Q: What surface does this antibody Fv cover on its target, an HMA domain-containing protein?

Target: MKKNVYAVSGMKCVHCKANVENALKALNGVASAEANLEEANVTVEYDESKVNPSELKEAVDNSGRYELSL

Starting Fv: VH: QVQLVQSGAEVKKPGASVKVSCRASGYTSTRTYFSWVRQAPGQGLEWMGWIRLQIDNKDYSQKLQGRVTMTTDTSTNTVYMELRTLQSDDTAVYYCARGNLGGKGGTTDGGMDVWGQGTTVTVSS VL: DVVMTQSPLSLPVTLGQPASISCRSSQSLLHSNGNNELNWFQQGPGQSPRRLIYKASNRDSGVPDRFSGSGSGTDFTLKISRVEAEDVGVYYCMQGLSDYDTFGGGTKVEIK

Structure prediction before any mutation:
């Protein structure tokens, strides 16, 4: 299990936070995802044998007007 | 400085489709997105949807869902808006406008900071 | 959906006098980082819209300082301290809180 914090651009409200968290949690291998609107980031705990950072980015970027930065 | 140049005026009959282009002639990035906004004669601004230029991600207003399609050509920095099954109340000026997701920390300028010149679409029977 | 309500619909002003335009949203536009996701646009006759104010109170580059935005939560105001001839046109507020945008109905400013 790996736990990383990624910057996320474009989150503006609790709906945006939920969208980002849900998109990450839907990935096989993600144990938790907690977005922080004030800090504009997301903390992700994941199994790096099942999911990689590029897949985390793709999930966030496709969930709305957001960009996860690696 | 970014400029948005839109395709020329269109005249259509009811039931037809129209496809309007919007080309960005300056810097774009993975954070750049484009909104389409229309304005019927004497009316206010109506948001139609947005599309990301460099990834295939988009969303449309609920009112236009099913009739509108937005696409991109990243090789030319161009976005397209196609509206199908045109009716007379689709007569409007159609604008594209640029937005950015913002930088680290989410402290950016918000959306629609640059606008195209507008494309007049007239639907008449 | 977030509904944006502007008032007045029409605002005739005397040249050189102040003008004030109101915008109200059906939901709070306050982000937890302290920013309000409310923008103001100006559209002169026959022209494309131009953004004046972003995040309720920040003037875009090149916007005269006679324009100011204020407000928080659900109630916002655009003020022109001294109206000039080039200020005629329609002013729109817009919310950008989620990944969809909603405009107010517009306020037409004209010289009387």
């Amino acid at each position: 299990m790996k736990k990383n914090v990624y910057a996320v651009s474009g989150m503006k409200c609790v709906h945006c936070k939920a969208n980002v968290e849900n998109a990450l949690k839907a990935l096989n291998g993600v144990a938790s995802a907690e977005a922080n609107l004030e800090e504009a980031n997301v903390t992700v705990e994941y199994d790096e044998s099942k999911v990689n950072p590029s897949e985390l980015k793709e999930a966030v970027d496709n969930s709305g007007r957001y960009e996860l930065s690696l | 400085q970014v400029q948005l140049v839109q395709s020329g005026a269109e005249v259509k009959k009811p039931g037809a489709s129209v496809k309007v282009s919007c080309r960005a002639s300056g810097y774009t990035s993975t954070r750049t997105y484009f909104s389409w906004v229309r304005q019927a004669p004497g009316q206010g601004l109506e948001w139609m949807g947005w599309i990301r230029l460099q990834i295939d991600n988009k969303d449309y207003s609920q009112k236009l869902q099913g009739r509108v399609t937005m696409t991109t050509d990243t090789s030319t920095n161009t976005v397209y808006m196609e509206l199908r099954t045109l009716q007379s109340d689709d007569t409007a000026v159609y604008y594209c406008a640029r937005g950015n997701l913002g930088g680290k920390g989410g402290t950016t300028d918000g959306g629609m900071d640059v606008w195209g010149q507008g494309t007049t679409v007239t639907v008449s029977s | 959906d977030v509904v944006m309500t502007q008032s007045p619909l029409s605002l005739p002003v005397t040249l050189g006098q102040p003008a004030s335009i109101s915008c109200r949203s059906s939901q709070s536009l306050l982000h937890s980082n302290g920013n309000n996701e409310l923008n103001w646009f100006q559209q002169g006759p026959g022209q494309s819209p131009r953004r004046l104010i972003y995040k309720a109170s920040n003037r875009d580059s090149g916007v005269p300082d006679r324009f100011s935005g204020s407000g928080s939560g659900t109630d916002f105001t655009l003020k022109i301290s001294r109206v000039e001839a080039e200020d005629v046109g329609v002013y729109y507020c817009m919310q950008g809180l989620s990944d969809y945008d909603t405009f107010g109905g517009g306020t037409k400013v004209e010289i009387k």

A: Mainly the loops at S9–C13 and G64–S69, plus L37 and the helical D61 and N62. Every structure and outcome here is computed, not measured. Binder residues carry HC or LC for heavy or light chain; the rest are the target's. Numbering is sequential along each chain, and the reference is the best design so far.

Q: HC S35 grazes R65, and HC W50 rests against G64 and R65. With HC S35T and HC W50L, does the binder retain less affinity?

A: Yes, it is predicted to retain less. No reliable pose emerges, so any reason is tentative, but leucine may cover R65 less well than a broad indole ring.

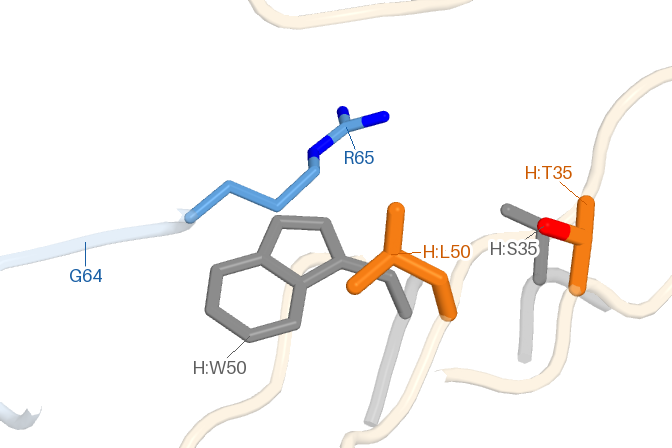
HC W50L and HC S35T near G64 and R65, with old side chains gray, new ones orange and target residues blue. In every panel, a dashed line is a polar contact in that particular model; some don't hold up in repeat predictions, and the text doesn't count them.

Q: HC R31 hydrogen-bonds to S9 and S69 and salt-bridges E67. HC N57 bonds to the D61 and G64 backbones and touches N62. Do HC R31Y and HC N57S improve the binder?

A: It appears not; predicted binding hardly changes. Tyrosine still leans on E67, and serine keeps the D61 bond. HC T30 loses its bond to E67, but a new salt bridge there from HC R52 may compensate.

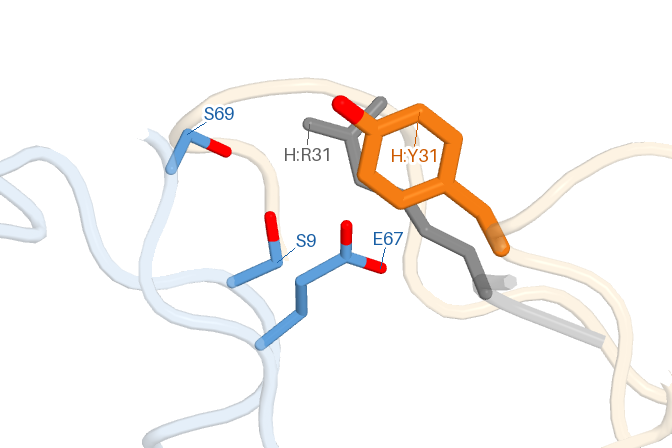
HC R31Y beside S9, E67 and S69.

Q: Consider HC R31P, at that E67 salt bridge, with HC Y33K, replacing a tyrosine that lies against and hydrogen-bonds to R65. Does the pair raise, lower or preserve binding?

A: It lowers predicted binding sharply, leaving no trustworthy pose. Lysine may repel R65, and proline may distort CDR-H1.

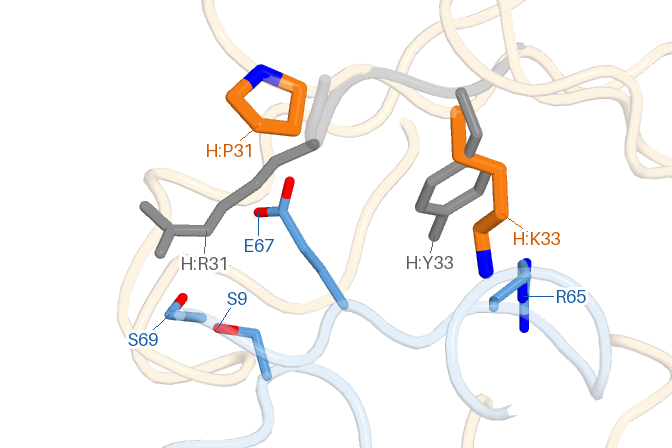
HC R31P and HC Y33K, laid onto the earlier design's pose, with S9, R65, E67 and S69.

Q: HC K104 brushes A7 and S9, while LC L97 contacts K12 and C13. With HC K104F and LC L97I, does the binder become less sticky?

A: No, it is modelled as about equally sticky. Phenylalanine settles against A7 and S69, isoleucine keeps only K12, and LC H31 loses its K12 backbone bond. Gains and losses plausibly cancel.

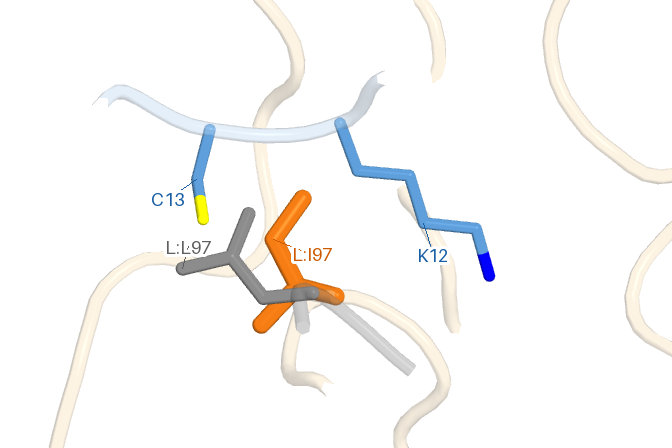
LC L97I beside K12 and C13.

Q: LC N33 only skims E38, as LC Y100 does R65. Good or bad for binding: LC N33Y with LC Y100P?

A: Neither, by prediction. Tyrosine meets L37 and E38, proline makes no lasting contact, and the pose shifts. HC K104 gains a salt bridge to E39 as HC R31 loses its own to E67, perhaps an even trade.

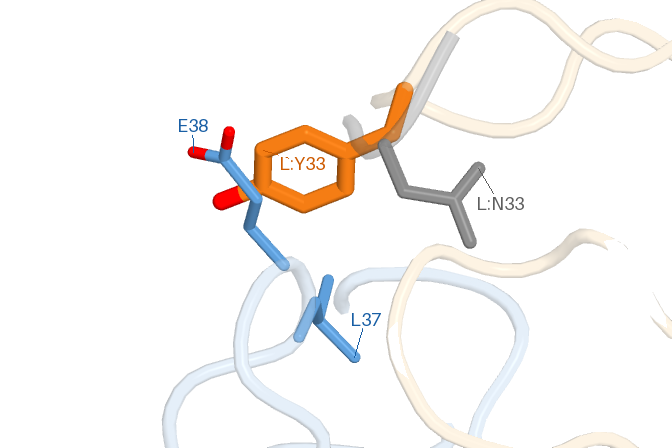
LC N33Y beside L37 and E38.

Q: HC Y33 bonds to R65, and LC D99 lightly touches G64, R65 and Y66. Do HC Y33R and LC D99T give the target a stronger partner than the reference?

A: No, a far weaker one is predicted, with no dependable pose. Both trials placing a cation at HC 33 fare badly, suggesting repulsion by R65, though neither isolates it. Removing the nearby aspartate could also hurt.

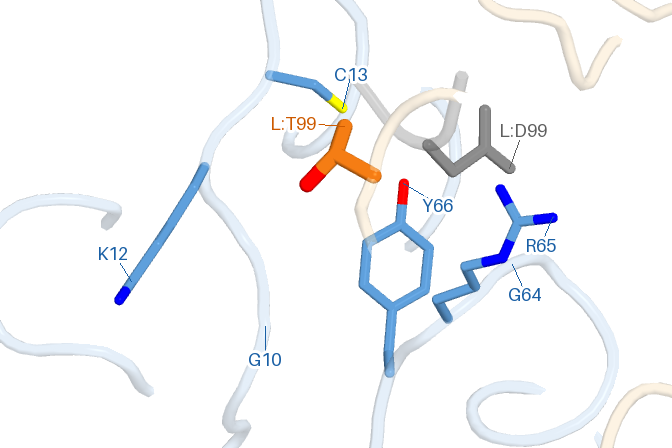
LC D99T with K12, G64, R65 and Y66.

Q: HC S35 grazes R65, and HC R52 hydrogen-bonds to the Y66 backbone. Does the variant with HC S35D and HC R52G retain less affinity?

A: Yes, computed affinity falls, and its placement is uncertain. Glycine cannot replace arginine's side-chain bond, and aspartate may fit poorly despite the nearby positive charge.

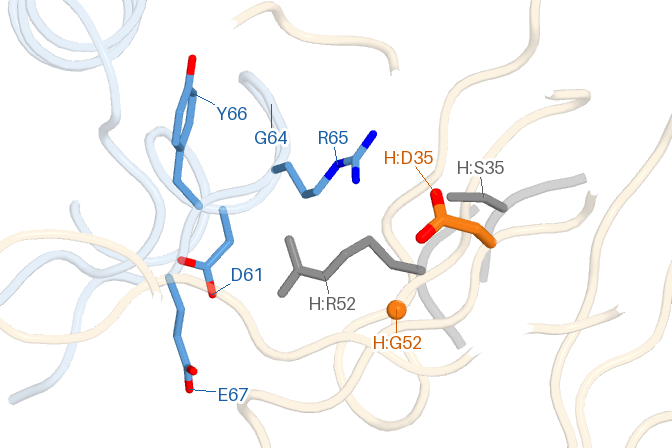
HC R52G and HC S35D with D61, G64, R65, Y66 and E67.

Q: HC L101, in CDR-H3, shares a backbone bond with G10 and contacts R65, Y66 and E67. The backbone of LC G96, in CDR-L3, bonds to K12. Is the binder improved by HC L101I and LC G96D?

A: It appears so; predicted binding strengthens, and both enter the reference. Isoleucine nestles against S9, R65 and Y66 without the G10 bond. Aspartate keeps the backbone bond and adds a salt bridge to K12, although LC H31 loses its K12 bond. Charge pairing is a plausible cause, but either substitution could contribute.

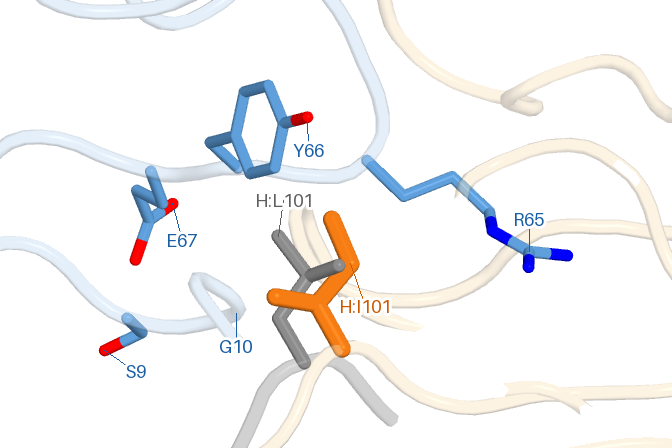
HC L101I among S9, G10, R65, Y66 and E67.

Q: HC T30 hydrogen-bonds to E67, and the LC S98 backbone to R65. Consider HC T30H with LC S98D: is binding raised, lowered or preserved?

A: Preserved, in the prediction. Both bonds survive, and aspartate adds one to H15. That may be offset as HC N57 loses its bonds to D61 and G64, and LC D99 its bond to Y66.

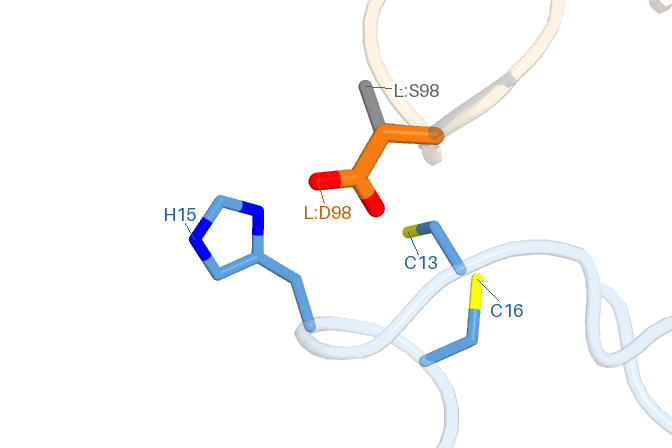
LC S98D near C13, H15 and C16.

Q: HC R31 now bonds to S9 and salt-bridges E67, while HC I55 rests on D61. Do HC R31S and HC I55L make the binder less sticky?

A: No, it is expected to be about as sticky. Serine hydrogen-bonds to E67 and leucine still covers D61, so the arginine seems dispensable in this reference.

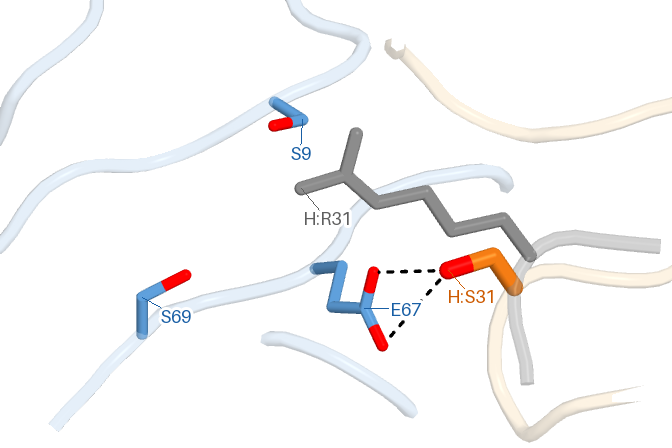
HC R31S with S9, E67 and S69.

Q: HC G103 skims S9, while LC H31 bonds to the M11 backbone and touches K12. Good or bad: HC G103V with LC H31S?

A: Neither, as modelled. Valine scarcely reaches S9, and serine stays against K12. LC D96 loses its salt bridge, but LC S32 gains a backbone bond with K12 and contact with L37, possibly making up the difference.

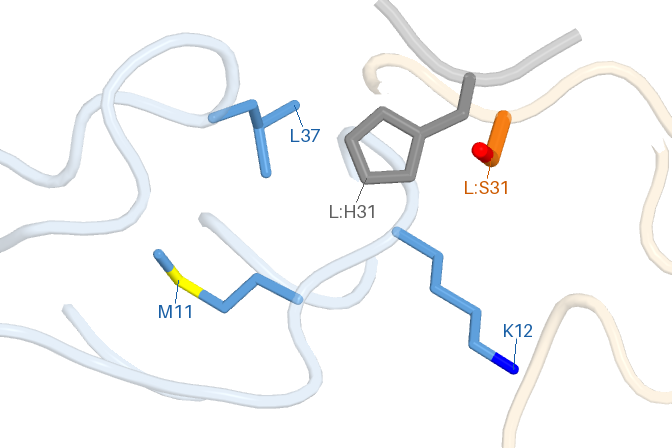
LC H31S near M11, K12 and L37.

Q: HC T30 bonds to E67, and HC N57 to the D61 and G64 backbones. Would HC T30I and HC N57E give the target a stronger partner?

A: No, a weaker one is predicted. Isoleucine cannot make the E67 bond and only brushes the target. Glutamate keeps N62 and G64 but drops the D61 bond. The missing hydroxyl, or an acid near acidic D61, could be responsible.

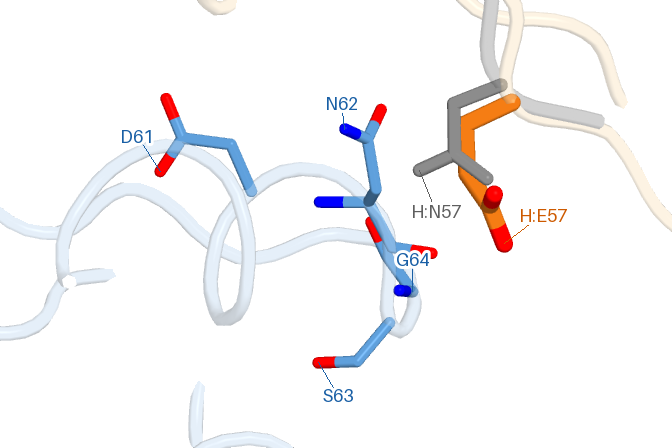
HC N57E beside D61, N62, S63 and G64.

Q: HC N57W replaces the same backbone-bonding asparagine in CDR-H2, and LC S32E a CDR-L1 serine that grazes L37 and E38. Does this variant retain less affinity?

A: No, it is predicted to hold more, and both substitutions join the reference. Tryptophan spreads over S63, G64 and R65, while glutamate lies against L37 and E38. R65 gains a hydrogen bond from HC Y33 and a salt bridge from LC D96, but loses its bond with LC S98. A flat ring may suit the backbone exposed at G64, though neither substitution is tested alone.

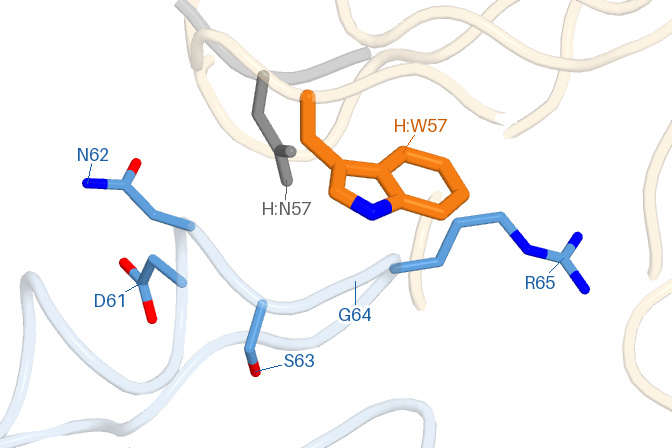
HC N57W with D61, N62, S63, G64 and R65.

Q: LC E32 now contacts L37 and E38, and LC N33 just reaches E38. Is the binder improved by LC E32S and LC N33Y?

A: It appears not; predicted binding worsens greatly. Serine keeps only L37, which LC H31 no longer covers. Tyrosine bonds to the L37, E38 and A40 backbones, so the contacts do not readily explain so large a fall.

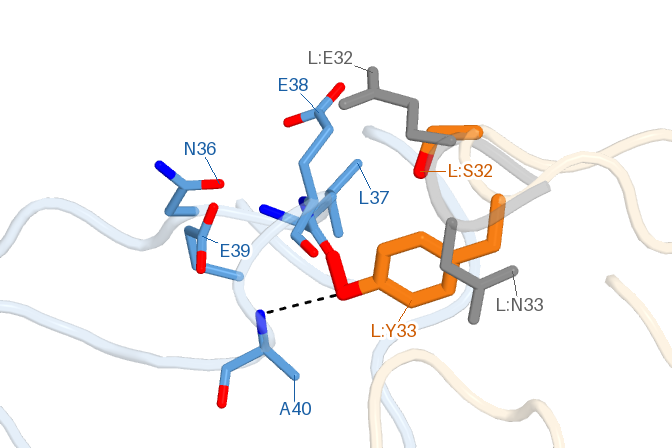
LC E32S and LC N33Y near L37, E38 and A40.

Q: Consider HC R31S, at the E67 salt bridge, with LC N33Y, at that faint E38 contact. Do they raise, lower or preserve binding?

A: They lower predicted binding steeply. Serine hardly touches E67, and tyrosine sits on L37 and E38, while LC H31 loses L37 and HC W57 loses R65. Each substitution was tolerated in an earlier pairing, so context seems to matter. Tyrosine, shared with the previous trial, may disturb this reference's fit.

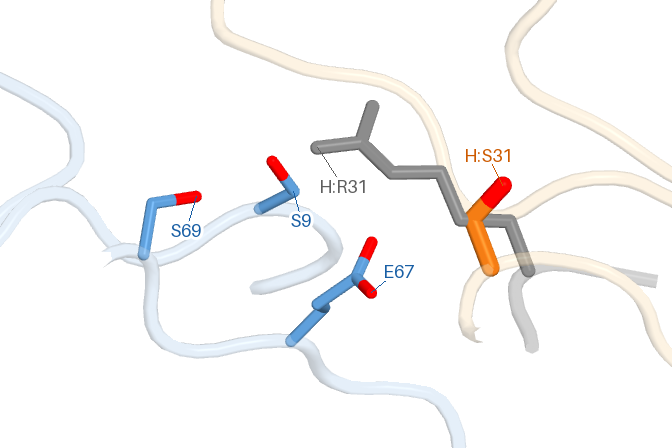
HC R31S near S9, E67 and S69.

Q: Which design is best overall?

A: The one carrying HC N57W, HC L101I, LC S32E and LC G96D. It is predicted to bind far better than the start, with a confidently modelled interface.

Its sequence: VH: QVQLVQSGAEVKKPGASVKVSCRASGYTSTRTYFSWVRQAPGQGLEWMGWIRLQIDWKDYSQKLQGRVTMTTDTSTNTVYMELRTLQSDDTAVYYCARGNIGGKGGTTDGGMDVWGQGTTVTVSS VL: DVVMTQSPLSLPVTLGQPASISCRSSQSLLHENGNNELNWFQQGPGQSPRRLIYKASNRDSGVPDRFSGSGSGTDFTLKISRVEAEDVGVYYCMQDLSDYDTFGGGTKVEIK

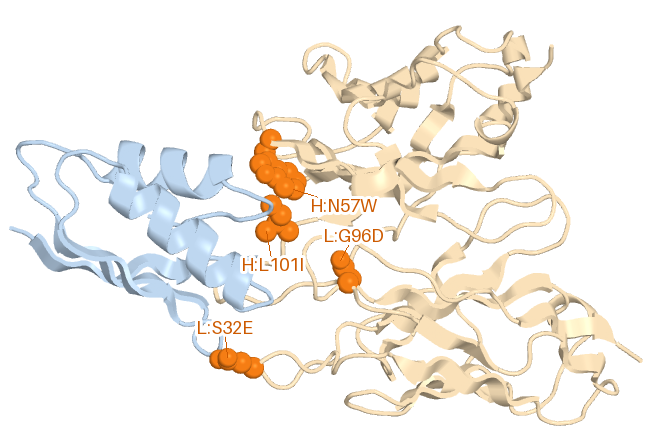
The final complex, with the target pale blue, the binder pale orange and side chains that differ from the start as orange spheres.

Q: What does this target want from a binder?

A: The predictions favor acids facing its positive residues: LC E37 at K12, and LC D96 between K12 and R65. They favor aromatic rings around R65 at HC 33, 50 and 57, alongside a branched hydrophobe at HC 101. Hydrogen-bond donors suit HC 30, facing E67, and HC 52, facing the backbone of D61, G64 and Y66. At the edge, LC H31 and LC E32 cover L37.

They disfavor a cation at HC 33 and, in the improved design, tyrosine at LC 33. Pairs that shrink HC W50 or HC R52 while changing HC S35 also fare worse, as does HC T30I with HC N57E. Because every trial pairs substitutions, these preferences for single positions remain inferences.